The target was the plasmid replication, integration and excision activator from Actinomycetes, possibly a single domain of it.

Target sequence: MAVPYGSRFGASFDQVFPMGALMIGEVAPDMEYLSPEDKARGKQPKQRVDERSGKRQWKVVVTDPSAEKERDASVTVTVLADAQPVPPQAVQVMPGVDVRPVAFDGLTVEPRVMGDRYKYQGFTIRATGLLSPQVGTKRAAEKPEQKAA

Starting binder sequence: GKLSSELMRLIAKNFTILLRAFLQIAEAGDGDGDVNYDEVLDRFFDRIEDRYPDLDDDERREIRDFLGENVFPNLFKVYRELREAFRNFREAAQ

Folding the sequences together gives this model.
Amino acid sequence: MAVPYGSRFGASFDQVFPMGALMIGEVAPDMEYLSPEDKARGKQPKQRVDERSGKRQWKVVVTDPSAEKERDASVTVTVLADAQPVPPQAVQVMPGVDVRPVAFDGLTVEPRVMGDRYKYQGFTIRATGLLSPQVGTKRAAEKPEQKAA
Amino acid sequence: GKLSSELMRLIAKNFTILLRAFLQIAEAGDGDGDVNYDEVLDRFFDRIEDRYPDLDDDERREIRDFLGENVFPNLFKVYRELREAFRNFREAAQ
């Protein structure tokens, strides 16, 4: 196979999120799973670290407006950063509910087989930054695709 | 009037369902003009009906009025800002 297992492919924000992304909830650390036996023994979970970059992993969950199926509407992006990413300003859409339009810097996609009983093609999506849509638009304009003319 | 704490909590707990219904219908309408709020609400209530079978017509009307007056205008602003940022990106990237 010409593409090694675990390859990560660079992608622009608009390729992955053609209609943008809306963050719901909070940035959370990506914690290792502990079995019930480990939990009973008092073991504490550690935040996962990306072996390739040495950065801590953070989960950012977004609603993808372009998704056609409910299964695909909630997308988890793993942000690789030593410090917890600070999300952009929220829009309060009702008391107690905030929505955050976001963009991501340094996106990569890794093809994955996903699902339990019924397998399907999916992706692990990683980023190196969590940005406002306005900042993301500026960075994309300042860094046109190297291959684009 | 003000929505009861119980109905407010219901909306908050199911907000992702509401948000997705809004965005789907906004995008299907080409995003230029009005969002059909009744279609959004119909889809929202359909998706939560199994979880909340005891919602009566008065409660549904209260939710419709609250969302139409206080929530959907804000969701429309979010949608418009997102679409504008995305349009500018595509134009700049060409």

All structures and effects on binding were computed rather than measured, so they may be mistaken.

The first variant, N74M, was predicted to bind about as well as the starting design. In the binder's third helix, Asn74 had lain against the target's Val93 and hydrogen-bonded to its backbone. Methionine kept the packing without the bond, which suggested that the bond was dispensable. The starting design remained the running best.

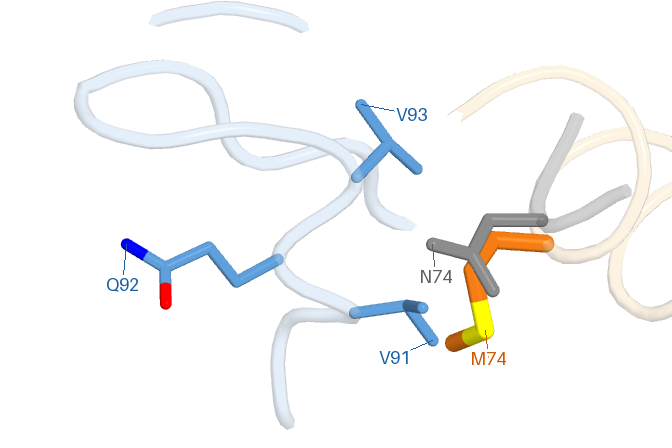
N74M beside target Val91, Gln92 and Val93, with the old side chain in gray, the new one in orange and target residues in blue. Here and below, any dashes link polar atoms that lie close in one sampled model; the text goes by what most predictions agree on, which may be fewer bonds.

With L82I, farther along the same helix, predicted affinity was essentially unchanged. Leucine had touched the target's Gly20 and Leu22, while isoleucine met Leu22 and Pro101. Binder Val78 also lost its contact with target Leu22. Rearranging these nonpolar contacts brought no evident gain, and the replacement was not kept.

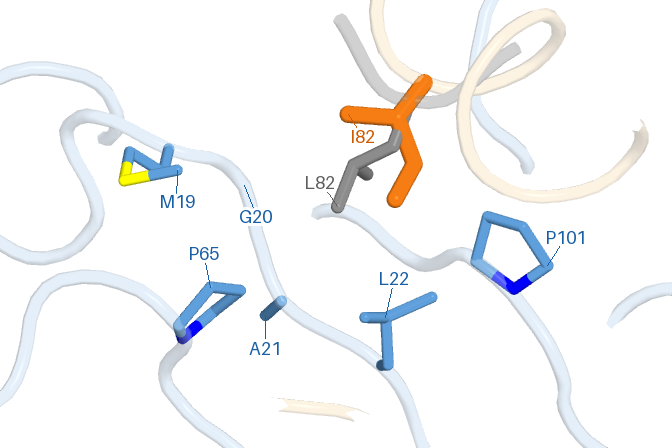
L82I with target Gly20, Leu22 and Pro101.

R20K, in the binder's first helix, left predicted affinity about the same. Arginine had formed a salt bridge with target Glu70, packed against Glu70 and Ala73, and hydrogen-bonded to the backbone of Ala67. Lysine gave up the bridge and the packing, bonding instead to the backbone of target Ala67 and Glu68. The salt bridge therefore seemed replaceable, and the running best stood.

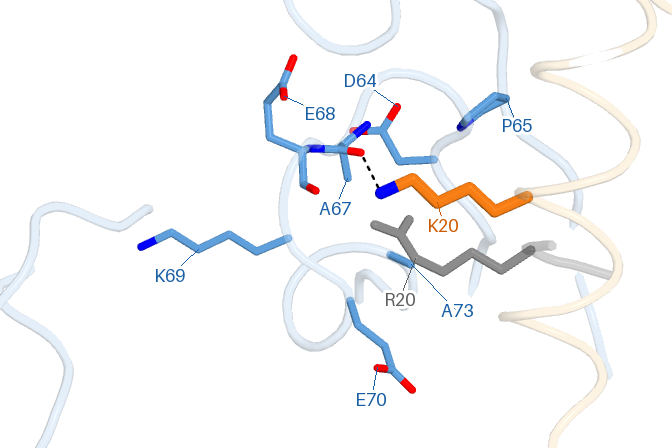
R20K with target Ala67, Glu68, Glu70 and Ala73.

The L82Y variant was predicted to bind better. Like leucine, tyrosine packed against target Leu22, but it exchanged the contact with Gly20 for one with Pro65 and added a hydrogen bond to the backbone of Met19. A ring tipped with a hydroxyl can cover nonpolar surface while reaching a backbone partner, which may explain why it helped where isoleucine had not. Contacts also shifted along the first helix, where binder Phe15 gained target Val99 and binder Thr16 gained target Ala73. This variant became the running best.

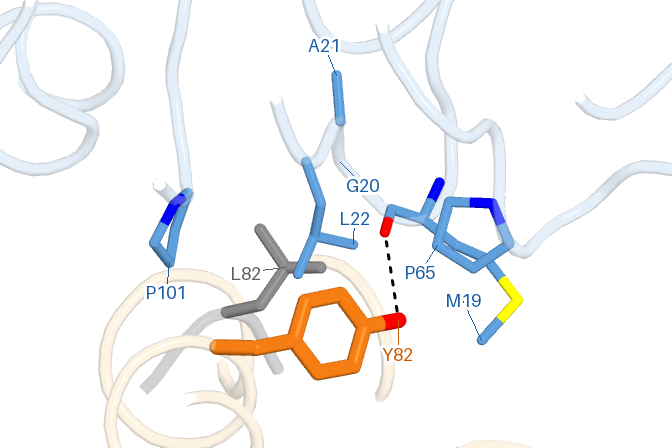
L82Y with target Met19, Gly20, Leu22 and Pro65.

Predicted affinity decreased when E81A was made on that background. The binder's Glu81 had only grazed target Val91 and Pro101, and alanine made no lasting contact. Next to it, binder Tyr82 lost its packing against target Pro65. So faint an original contact hardly explained the result, although the replacement may have disturbed how the helix sat. It was discarded.

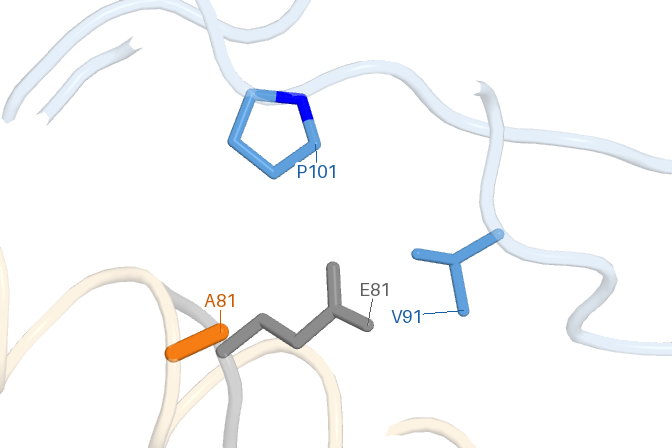
E81A with target Val91 and Pro101.

F15H was predicted to bind worse than the running best. From the first helix, Phe15 had covered a hydrophobic patch formed by the target's Val93, Met94, Val97 and Val99. Histidine reached only Val97. Its smaller, more polar ring was probably a poor match for these greasy side chains, and phenylalanine was retained.

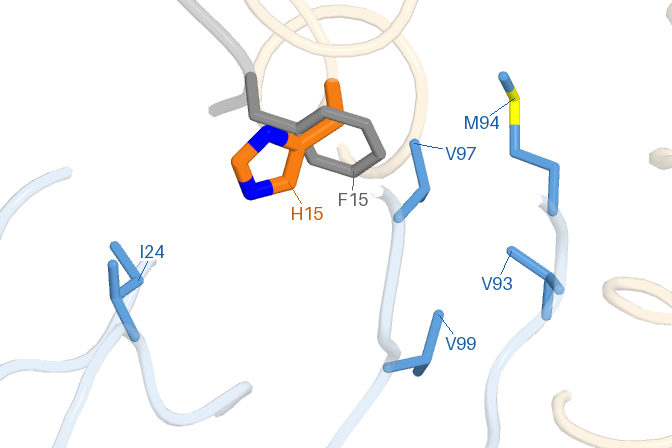
F15H with target Val93, Met94, Val97 and Val99.

For L19I, predicted affinity decreased. Binder Leu19 had rested against target Ile24 and Thr63, whereas isoleucine touched Leu22 instead. Along the same helix, Phe15 lost target Val99 and Thr16 lost target Ala73. Isoleucine is as hydrophobic as leucine but branches closer to the backbone, so shape was the likely cause. The running best kept its leucine.

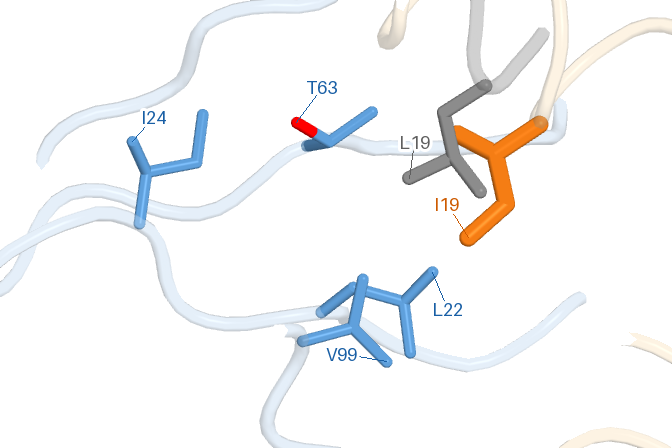
L19I with target Leu22, Ile24 and Thr63.

Predicted affinity increased with R20L. In the running best, arginine had packed against target Thr63, Glu70 and Ala73, in addition to its salt bridge with Glu70 and its hydrogen bond to the Ala67 backbone. Leucine made no polar interactions and settled against target Pro65 and Ala73. A compact nonpolar side chain may have suited that surface better than a long charged one, which is costly to strip of water and hold still. The variant, carrying L82Y + R20L, became the running best.

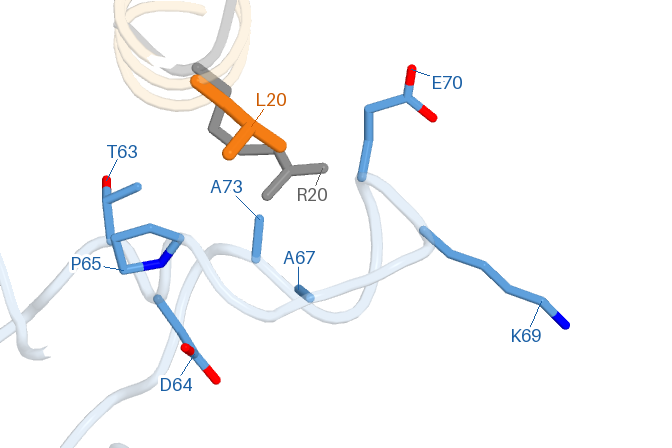
R20L with target Thr63, Pro65, Ala67, Glu70 and Ala73.

F86L, near the end of the third helix, made no appreciable difference to predicted affinity. Phenylalanine had contacted the target's Phe13, Gly20, Pro101 and Pro133, while leucine touched only Met19. Binder Arg90 gained a hydrogen bond to the backbone of target Pro18, which may have compensated, but the contacts did not clearly explain why losing the ring cost so little. The replacement was not carried forward.

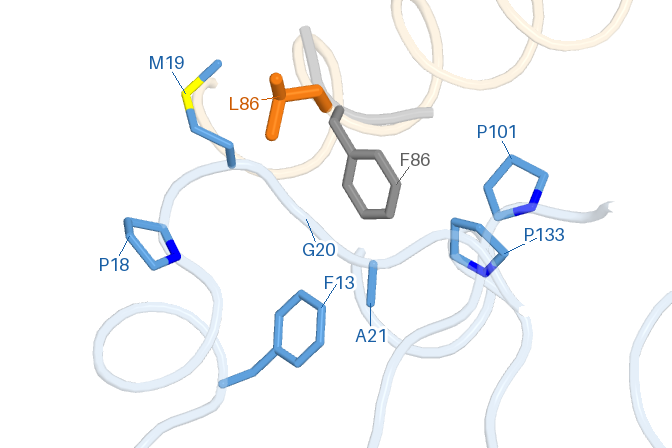
F86L with target Phe13, Met19, Gly20, Pro101 and Pro133.

The N74Y variant was predicted to bind far worse. Asparagine had hydrogen-bonded to the backbone of target Gln92 and Val93 and packed against Val93. Tyrosine merely brushed Val91 and Val93, and the binder shifted on the target, with its Thr16 losing target Thr63 and Ala73 and its Tyr82 losing target Pro65. Since methionine had been tolerated earlier without hydrogen bonding, the rigid bulk of the ring was the more plausible cause. Asparagine stayed.

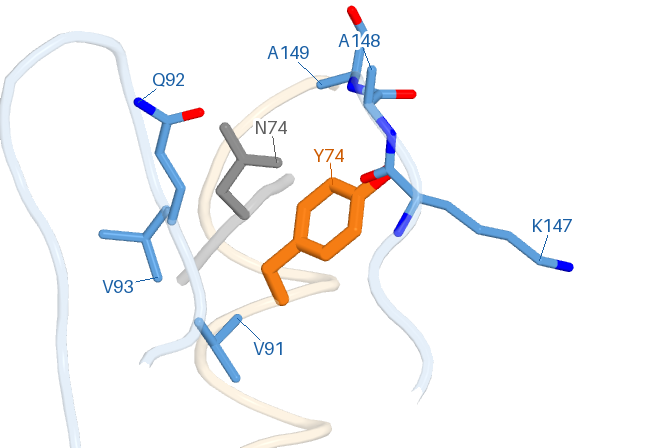
N74Y with target Val91, Gln92 and Val93.

With N88A, the binder was predicted to bind much as the running best did. Its Asn88 had no persistent contact with the target, and alanine only skimmed target Thr137. This part of the third helix appeared to lie at the margin of the interface, and the replacement was set aside.

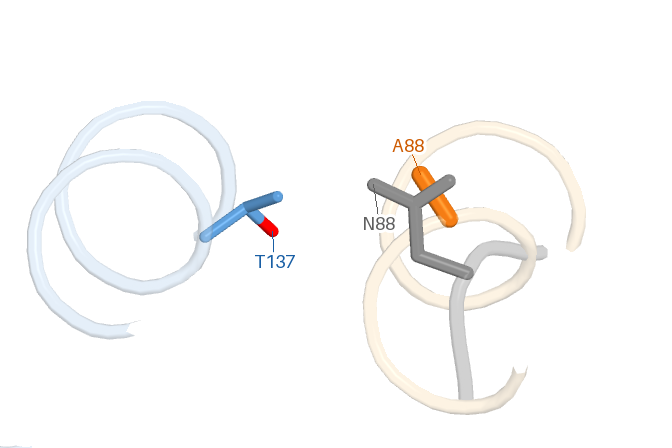
N88A with target Thr137.

Predicted affinity held roughly level for E81D. Binder Glu81 by now packed against target Pro101, and the shorter aspartate did the same while keeping the negative charge. Together with the earlier alanine result, this suggested that some reach or polarity mattered here, though not the full length of glutamate. The running best was unchanged.

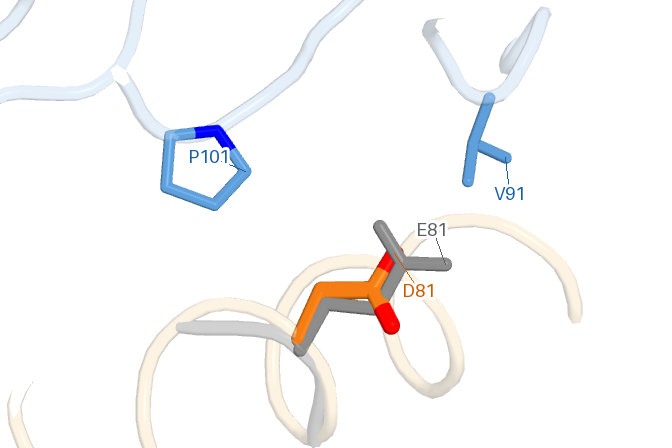
E81D with target Val91 and Pro101.

F86Y was predicted to bind about equally well. Tyrosine preserved the ring's packing against target Phe13, Gly20, Pro101 and Pro133, and added hydrogen bonds to the backbone of Ala21 and Val102. These may only have repaid the cost of taking the hydroxyl out of water. As with leucine at this position, altered contacts barely moved the prediction, and phenylalanine was kept.

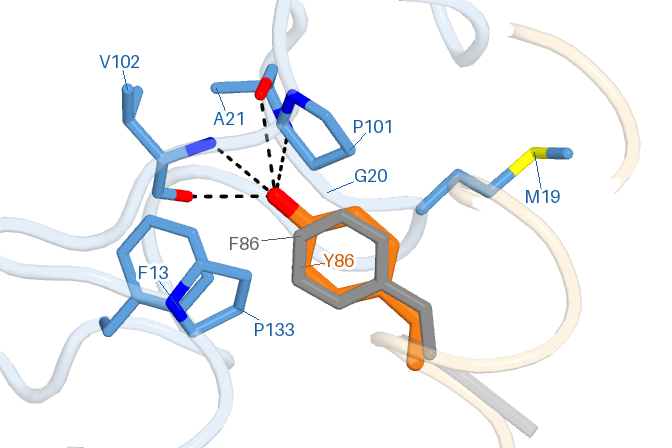
F86Y with target Phe13, Gly20, Ala21, Pro101, Val102 and Pro133.

V78N caused a large decrease in predicted affinity. In the binder's third helix, Val78 had nestled against the target's Val91 and Val99. With asparagine, the binder could not be placed reliably on the target, so no new contacts could be assigned. A polar amide facing these valines would probably have lacked hydrogen-bond partners. The variant was dropped.

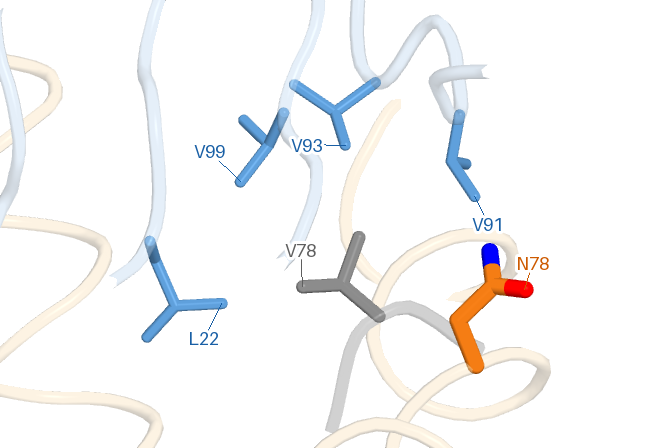
V78N, laid onto the earlier design's pose, with target Leu22, Val91, Val93 and Val99.

The L20I variant was predicted to bind far worse than the running best. Binder Leu20 had packed against target Pro65 and Ala73, and isoleucine kept Ala73 but traded Pro65 for Thr63. Distant contacts changed too, as binder Met8 lost target Pro95 and binder Phe86 lost target Phe13 and Pro101. Hydrophobicity alone was evidently insufficient, and branching near the backbone may have altered the seating of the helix, as at position 19. Leucine was retained.

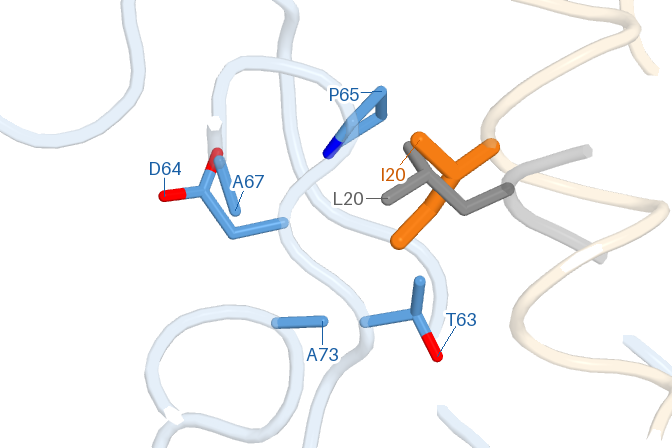
L20I with target Thr63, Pro65 and Ala73.

The best design overall carried L82Y + R20L. It was predicted to bind far better than the starting design, and its interface was modelled with confidence.

Final binder sequence: GKLSSELMRLIAKNFTILLLAFLQIAEAGDGDGDVNYDEVLDRFFDRIEDRYPDLDDDERREIRDFLGENVFPNLFKVYREYREAFRNFREAAQ

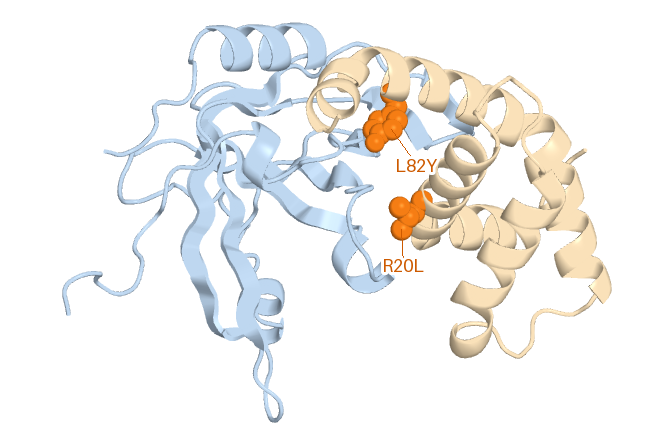
The whole final complex, with the target in pale blue, the binder in pale orange and the side chains that differ from the start as orange spheres.

Overall, the predictions favored a mostly nonpolar, closely fitted face built from the binder's first and third helices. In the first, they favored phenylalanine at position 15 over the target's Val93, Met94, Val97 and Val99, leucine at 19 against target Leu22, Ile24 and Thr63, and leucine at 20 against target Pro65 and Ala73. In the third, they favored a small hydrophobic valine at 78 against target Val91 and Val99, and tyrosine at 82 to cover target Leu22 and Pro65 while bonding to the Met19 backbone. Binder position 74 accepted asparagine or flexible methionine, and 81 accepted either acidic residue, while 86 and 88 tolerated the replacements tried. The choices to avoid were polar side chains at binder positions 15 and 78, isoleucine at 19 or 20, a bulky ring at 74 and alanine at 81.